# Fitting an antibody to a helix-turn-helix protein

An arginine on a short loop sat at the heart of this site, flanked by a helix, a few strand residues and an acidic C-terminal tail. The target was a helix-turn-helix protein from Streptosporangiaceae, or possibly one domain of it, and the binder was an antibody Fv. All structures and effects on binding here were computed predictions, not measurements.

Target sequence: MPPTIRLRDGADERLKKAFALDTDTALANHIGVDQGHYSRILNGRTSPGPSFQARLLIAAEKLGIDFYDLFEVVPDPDLQDT

Starting antibody: VH: QVQLQESGPGLVKPSETLSLTCTVSGGSVSAYFQHWGWIRQPPGKGLEWIGSIFPKEITEYNPSLKSRVTISVDTSKNQFSLKMNSMTAADTAVYYCARQIEEYSDDDGGQFLIYFDYWGQGTLVTVSS VL: QSALTQPPSVSGAPGQRVAISCTGSSANIGSRYAVHWYQQLPRTAPKLLIYGNSLRASGVPDRFSGSQSGTSASLVITGLQPEDEADYFCQSVDENLKALVFGTGTKVTVL

Structure prediction before any mutation:
Amino acid sequence: MPPTIRLRDGADERLKKAFALDTDTALANHIGVDQGHYSRILNGRTSPGPSFQARLLIAAEKLGIDFYDLFEVVPDPDLQDT
Amino acid sequence: QVQLQESGPGLVKPSETLSLTCTVSGGSVSAYFQHWGWIRQPPGKGLEWIGSIFPKEITEYNPSLKSRVTISVDTSKNQFSLKMNSMTAADTAVYYCARQIEEYSDDDGGQFLIYFDYWGQGTLVTVSS
Amino acid sequence: QSALTQPPSVSGAPGQRVAISCTGSSANIGSRYAVHWYQQLPRTAPKLLIYGNSLRASGVPDRFSGSQSGTSASLVITGLQPEDEADYFCQSVDENLKALVFGTGTKVTVL
């Protein structure tokens, strides 16, 4: 598989706290991302897509939170150490 | 390149439990965004999804089989396994392990892509007295 | 019966075009879930052929193409070759059954 992006552990809790939101659904609605995609990202099932990444960064810009605060690169999932 | 190999008994008596193991090589059973599934195919018939395992050992099972199926992972051996209780003649099939990929396409309303990109060679399990 | 229905068989001469339909419902095709296709050569495991409705898996020749419209999907083989003689299965997720579902399968025969 090609290199990809994952959401950092705890990024969701940081953002819910910053936006004063109680649920993952409320956060997804607030930033305008697909709720199903968000749920699968949180559960480690799918990587965040380009639109998800962009919308999250736009929402986080006012908080001074940048790309590497929220996301990290997974160089090649097939070659990761276990 | 990821490769999968099923192992386990080819013959199971009625009412007994099937136990199969899939060994993953050329990759890690713990790799990000890769999930692991079991599919079966009765001889000369179609394919039936049994279930899949996801991060944190979260499982999803075909509701028609859920009551008698358990899927587990052993990261130390780079394996995942299928246990199916109360086997009957109707459970005679070739059993495949496969890597499940889940992707999201942003195009036009968004779709989930949930599919199996690598398959084991399969193992025939016969249920007979 | 099966949530995804395919013709039991189709046939064509070498060089011809064959099409395989996969007929479903709004719960499994045209929903939030894409359709995928597998080729199963005799006495072998299924192999991913098409994913995401129309994307070719690695190493699949461009004479294989997939599409989706309404509650149906289609696999088309152009320039049919003897090695294309196999069973073909579509696959999706059914929202009502809460399960991954495979089509009934189609045997392609090369005359």

Antibody residues carry H: or L: for the heavy or light chain, and target residues have no prefix. Numbering runs sequentially along each chain instead of following an antibody scheme. A script made each design from the best one so far, called the baseline.

## H:His35Asn

H:His35, in CDR-H1, lay against that central arginine, Arg45, and hydrogen-bonded to its backbone. With asparagine there, the complex was predicted to form more readily, and this became the baseline.

The hydrogen bond survived, and new ones reached the tail, from H:Ser28 to Asp78 and Asp81 and from H:Ser30 to Thr82. The smaller side chain may have let CDR-H1 settle alongside the tail.

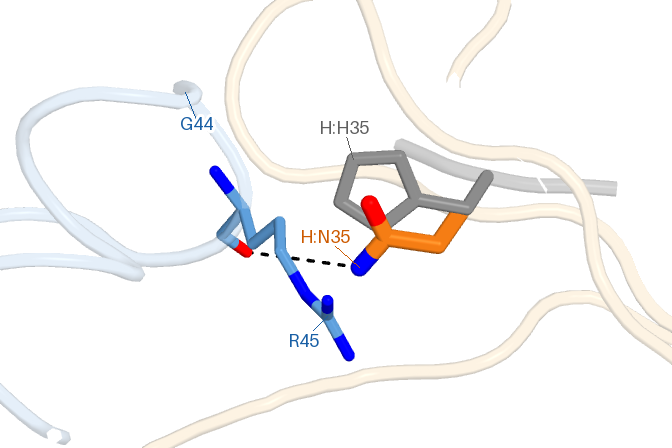
H:His35Asn beside Gly44 and Arg45, with the old side chain gray, the new one orange and target residues blue. Only one of the repeated predictions is pictured each time, with dashes for its possible hydrogen bonds; the text counts only contacts that most of the models share.

## H:Phe33Trp

H:Phe33, in CDR-H1, rested on Thr4, Arg6, Thr46 and Ser47. The tryptophan variant was predicted to perform worse than the baseline. It kept those partners and touched others, including Ile5 and Arg45, so the contacts did not explain the loss.

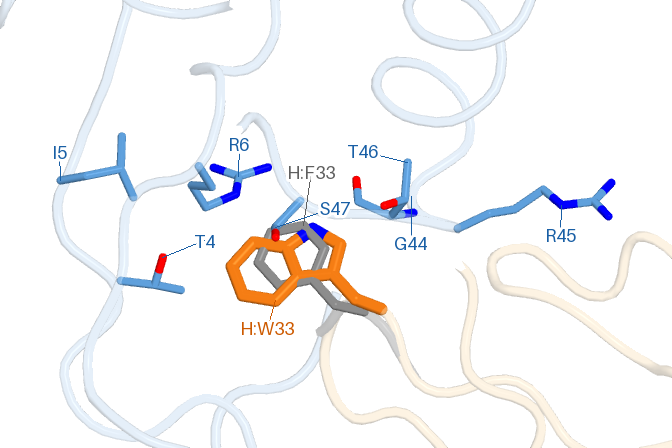
H:Phe33Trp with Thr4 to Arg6 and Gly44 to Ser47.

## H:Tyr104Asn

H:Tyr104, in CDR-H3, leaned on Asp34 and His37. Asparagine likely tied with the baseline on predicted binding and was not kept. It left Asp34 but held His37, while new hydrogen bonds from H:Asp107 to His37 and Gly49 may have compensated.

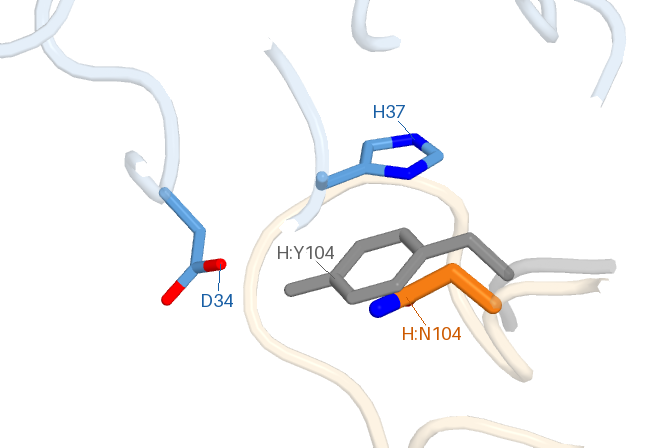
H:Tyr104Asn near Asp34 and His37.

## H:Pro55Val and H:Asp106Gln

H:Pro55 in CDR-H2 touched Gly44 and Thr82, and H:Asp106 in CDR-H3 touched Ser51. The computed verdict on the pair was unfavorable. Glutamine stayed on Ser51, but valine lost Gly44. Removing the rigid proline may have mattered, though neither replacement was isolated.

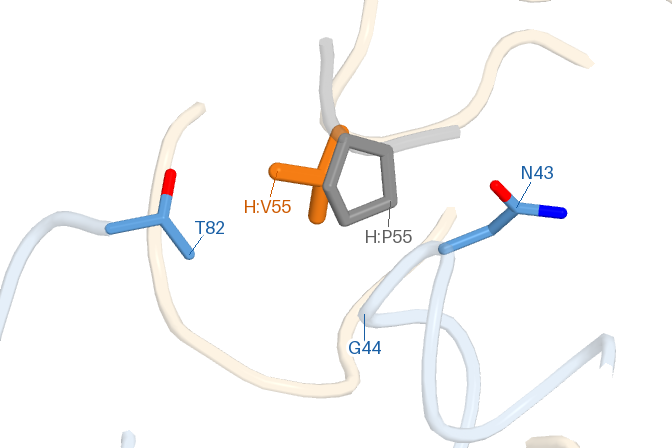
H:Pro55Val with Asn43, Gly44 and Thr82.

## H:Gly27Leu and L:Arg32Leu

H:Gly27 in CDR-H1 grazed Asp78 and Leu79, while L:Arg32 in CDR-L1 formed a salt bridge with Asp34. With both leucines, the modelled complex formed far less readily.

The salt bridge vanished, as did the tail hydrogen bonds from H:Ser28 and H:Ser30. Both losses plausibly contributed.

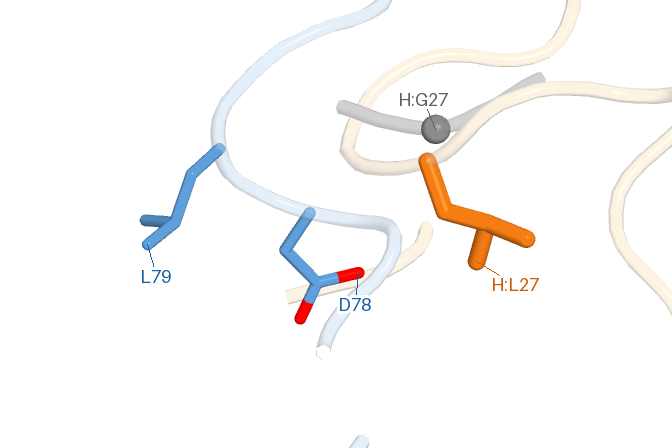
H:Gly27Leu beside Asp78 and Leu79.

## H:Gly27Phe and H:Tyr32Trp

While H:Gly27 only brushed the tail, H:Tyr32 in the same loop lay against Arg6, Val74 and Gln80 to Thr82, with backbone hydrogen bonds to Pro77 and Gln80. The double variant performed worse than the baseline in the prediction.

Phenylalanine hardly reached Asp78, and tryptophan kept Arg6 and Val74 but released the tail. Either bulky ring could have disturbed the fit.

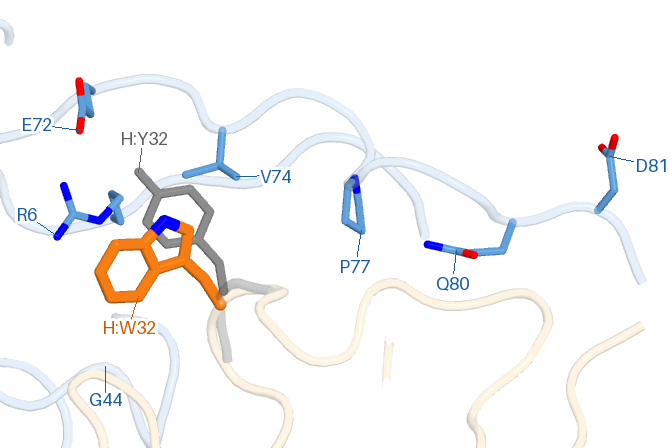
H:Tyr32Trp among residues including Arg6, Val74, Pro77 and Gln80.

## H:Gly27Asp

The glycine beside Asp78 and Leu79 was next replaced alone. Aspartate likely lost to the baseline on predicted binding.

It only grazed Met1, and H:Ser28 and H:Ser30 let go of the tail. Repulsion from the acidic tail was possible, but the leucine and phenylalanine designs also lost tail bonds, suggesting that glycine's size or flexibility mattered.

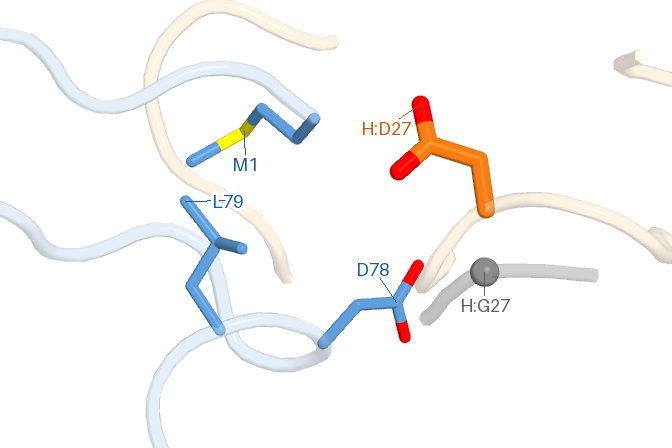
H:Gly27Asp with Met1, Asp78 and Leu79.

## H:Pro55Asp

H:Pro55 sat against Gly44 and Thr82. For aspartate, the predicted binding verdict was unfavorable. It kept Gly44 but lost Thr82, and CDR-H1 lost backbone bonds to Gln80 and Thr82. Valine had also kept just one partner, so proline may have been best shaped to meet both.

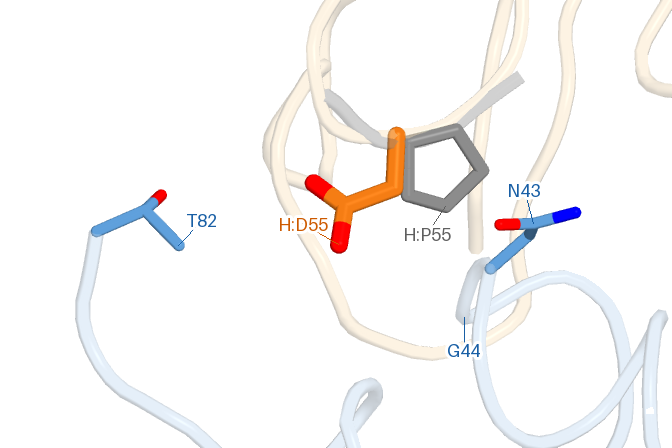
H:Pro55Asp near Asn43, Gly44 and Thr82.

## H:Tyr32Thr and H:Arg99Thr

H:Tyr32 spanned Arg6, Val74 and the tail, and H:Arg99 in CDR-H3 formed a salt bridge with Asp78. After both replacements, the complex was predicted to form far less readily.

H:Thr32 merely skimmed Arg6 and Val74, H:Thr99 made no lasting contact, and H:Gln34 lost its bond to Asp78. Short, neutral threonines apparently replaced neither the ring nor the charge, though each one's share was unclear.

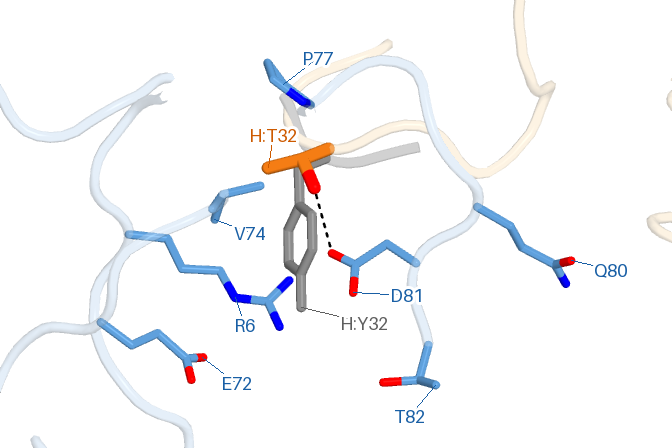
H:Tyr32Thr among residues including Arg6, Val74 and Gln80 to Thr82.

## H:Ile58Ser

H:Ile58, in CDR-H2, rested against Asn43. The serine variant was predicted to outperform the baseline and took its place.

Serine made no steady target contact, so the contacts offered no explanation. Removing a hydrophobic group from beside a polar residue may have helped.

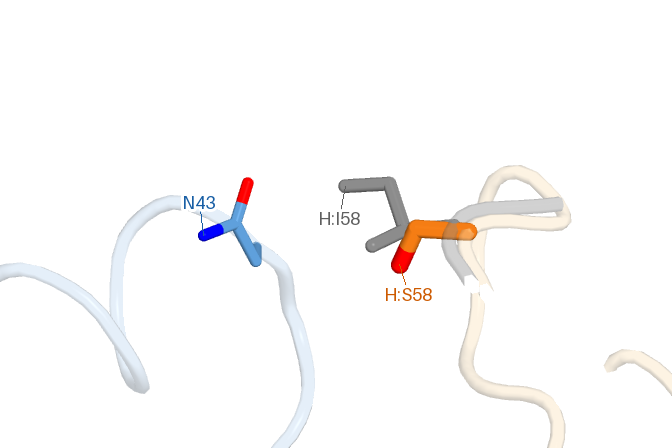
H:Ile58Ser beside Asn43.

## H:Phe112Leu

H:Phe112, in CDR-H3, covered Gly36, His37 and Arg40 on the target's helix. Leucine likely lost on computed binding. Of those partners it kept only Arg40, suggesting that a flat ring better covered the open surface around Gly36.

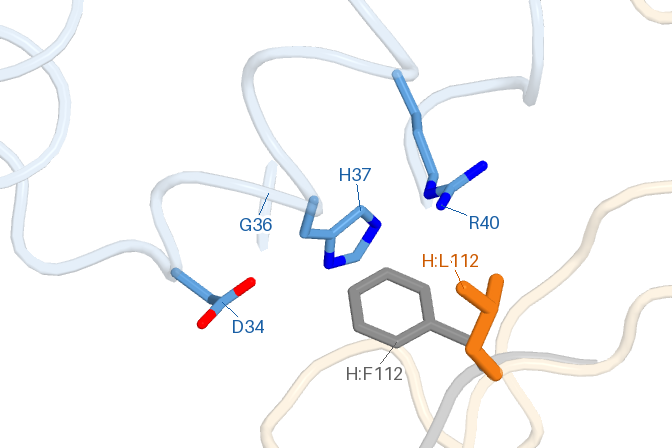
H:Phe112Leu with Asp34, Gly36, His37 and Arg40.

## H:Tyr32Trp and H:Glu102Tyr

H:Tyr32 held the tail and now hydrogen-bonded to Arg6, while H:Glu102 in CDR-H3 made salt bridges with Arg40 and Arg45. The computed verdict on replacing both was strongly unfavorable.

Tryptophan kept much of the tail contact this time, and H:Tyr102 touched Arg40, but the salt bridges were gone. The missing negative charge was a likely contributor, though it was not tested alone.

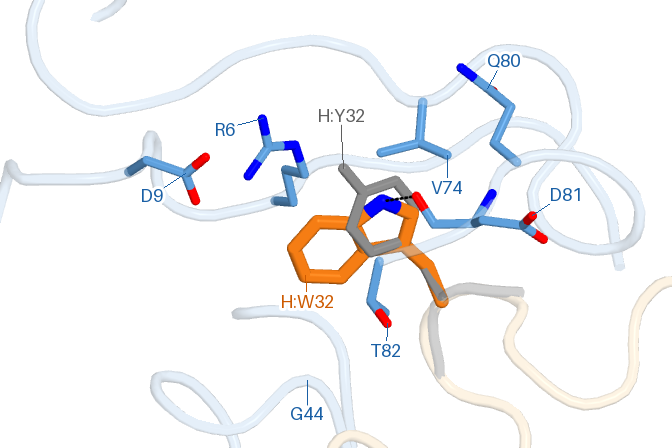
H:Tyr32Trp with residues including Arg6, Gly44, Gln80 and Thr82.

## H:Phe33Gln

H:Phe33 still lay on Thr4, Arg6, Thr46 and Ser47. With glutamine, the modelled complex formed about as readily, and the baseline stayed.

Glutamine touched Met1 and Thr46 and hydrogen-bonded to Ser47. This fairly polar patch seemed to accept a hydrogen bond in exchange for ring packing, although it had disfavored the larger tryptophan.

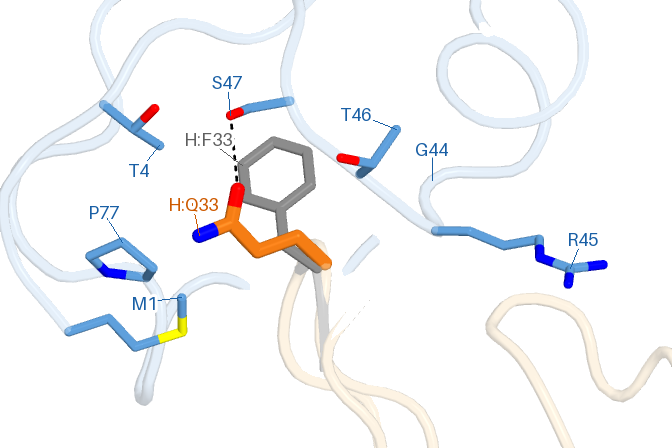
H:Phe33Gln among residues including Met1, Thr4, Thr46 and Ser47.

## H:Ala31Gln and H:Phe112Asn

H:Ala31 in CDR-H1 touched Asp78, and H:Phe112 covered the helix. The double variant was predicted to perform far worse than the baseline.

Glutamine met Met1 and Pro77 instead, and H:Ser28 and H:Ser30 lost hydrogen bonds to the tail. Asparagine bonded to Arg40 but left Gly36 and His37. Two patches had probably suffered at once.

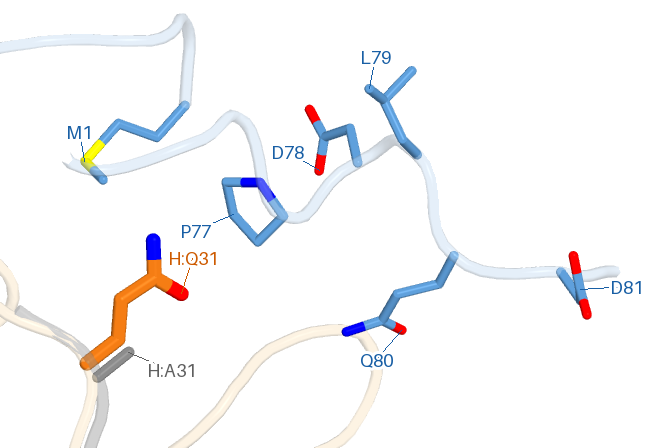
H:Ala31Gln with Met1 and Pro77 to Asp81.

## H:Tyr32Trp and H:Phe54Asp

H:Tyr32 linked Arg6 and Val74 with the tail, and H:Phe54 in CDR-H2 lay against Arg45. The pair likely lost to the baseline on predicted binding.

Aspartate gained a salt bridge with Arg45, but tryptophan lacked the tyrosine's hydrogen bonds. Every design containing H:Trp32 had fallen short, so it may have masked aspartate's effect, which remained unknown.

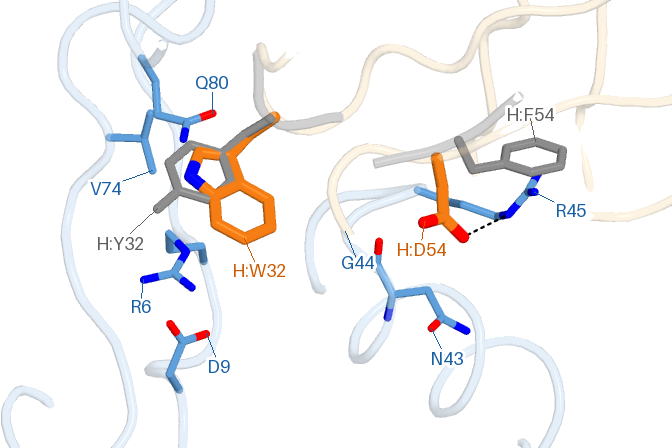
H:Tyr32Trp and H:Phe54Asp with residues including Arg6, Asn43, Arg45 and Gln80.

## H:Ala31Gly and H:Glu57Gly

H:Ala31 touched Asp78, whereas H:Glu57 in CDR-H2 had no steady partner on the target. The predicted binding verdict was favorable, and both glycines joined the baseline.

H:Gly31 lay lightly along the tail, H:Gly57 stayed out of contact, and H:Tyr32 gained packing and a backbone bond with Pro77. Glycine may have eased CDR-H1 against the tail, but neither replacement could be credited alone.

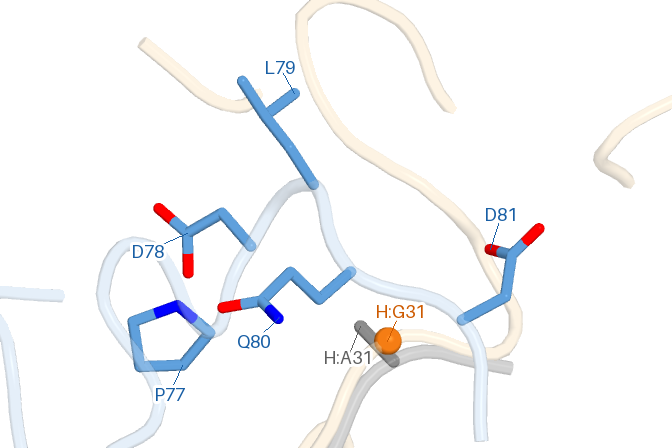
H:Ala31Gly alongside Pro77 to Asp81.

## H:Ile114Val

H:Ile114, in CDR-H3, just brushed Arg40. With valine, the complex was predicted to form about as readily, and the replacement was not kept. Valine lost touch with the target while L:Tyr33 gained a hydrogen bond to Arg40, consistent with a peripheral position.

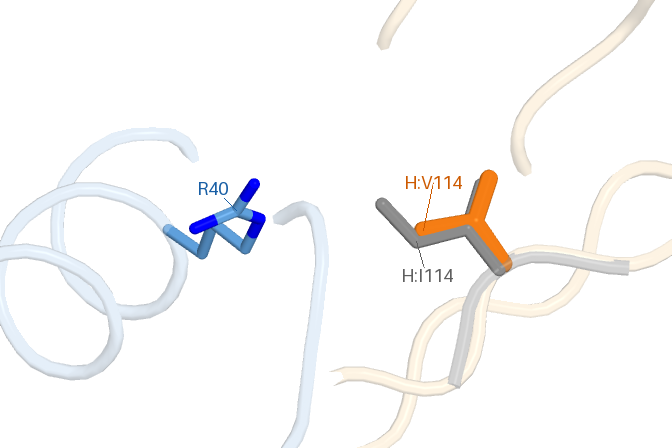
H:Ile114Val near Arg40.

## H:Tyr104Ser

H:Tyr104 still rested on Asp34 and His37. The serine variant performed worse than the baseline in the prediction.

Serine scarcely reached His37 and Thr46, and H:Ser30 lost its tail bonds. Asparagine had held His37 and tied with an earlier baseline, so serine may have been too short.

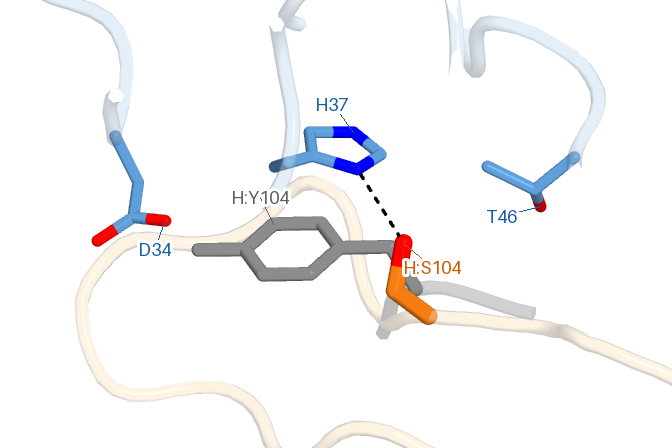
H:Tyr104Ser with Asp34, His37 and Thr46.

## The resulting antibody

The best design carried H:Ala31Gly, H:His35Asn, H:Glu57Gly and H:Ile58Ser, each a move to a smaller residue. It was predicted to bind far better than the start, with a confidently modelled interface.

Final antibody: VH: QVQLQESGPGLVKPSETLSLTCTVSGGSVSGYFQNWGWIRQPPGKGLEWIGSIFPKGSTEYNPSLKSRVTISVDTSKNQFSLKMNSMTAADTAVYYCARQIEEYSDDDGGQFLIYFDYWGQGTLVTVSS VL: QSALTQPPSVSGAPGQRVAISCTGSSANIGSRYAVHWYQQLPRTAPKLLIYGNSLRASGVPDRFSGSQSGTSASLVITGLQPEDEADYFCQSVDENLKALVFGTGTKVTVL

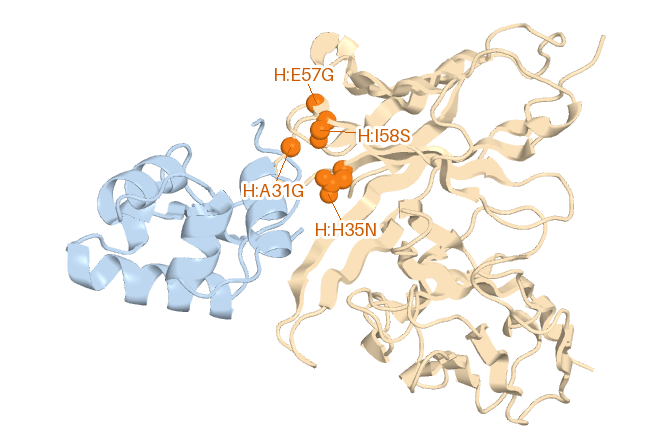
The whole final complex, with the target pale blue, the antibody pale orange and changed side chains as orange spheres.

## What the predictions favored

The predictions favored keeping charges paired: H:Glu102 with Arg40 and Arg45, H:Arg99 with Asp78, and L:Arg32 with Asp34. Every design that removed one of these antibody charges fared far worse, though each carried a second replacement. Arg45 was also held by H:Glu60, the ring of H:Phe54 and a compact hydrogen-bonding side chain at H:Asn35.

Along the tail, they favored a close-fitting CDR-H1, with flexibility at H:Gly27 and probably H:Gly31, hydrogen bonds from H:Ser28 and H:Ser30, and H:Tyr32 reaching across to Arg6 and Val74. The helix suited a flat ring at H:Phe112 and enough length at H:Tyr104 to reach His37, while H:Phe33 could give way to glutamine.

The changes to avoid were added bulk in CDR-H1, replacement of H:Pro55, loss of the ring on the helix and broken salt bridges. Touching more of the target did not by itself improve predicted binding.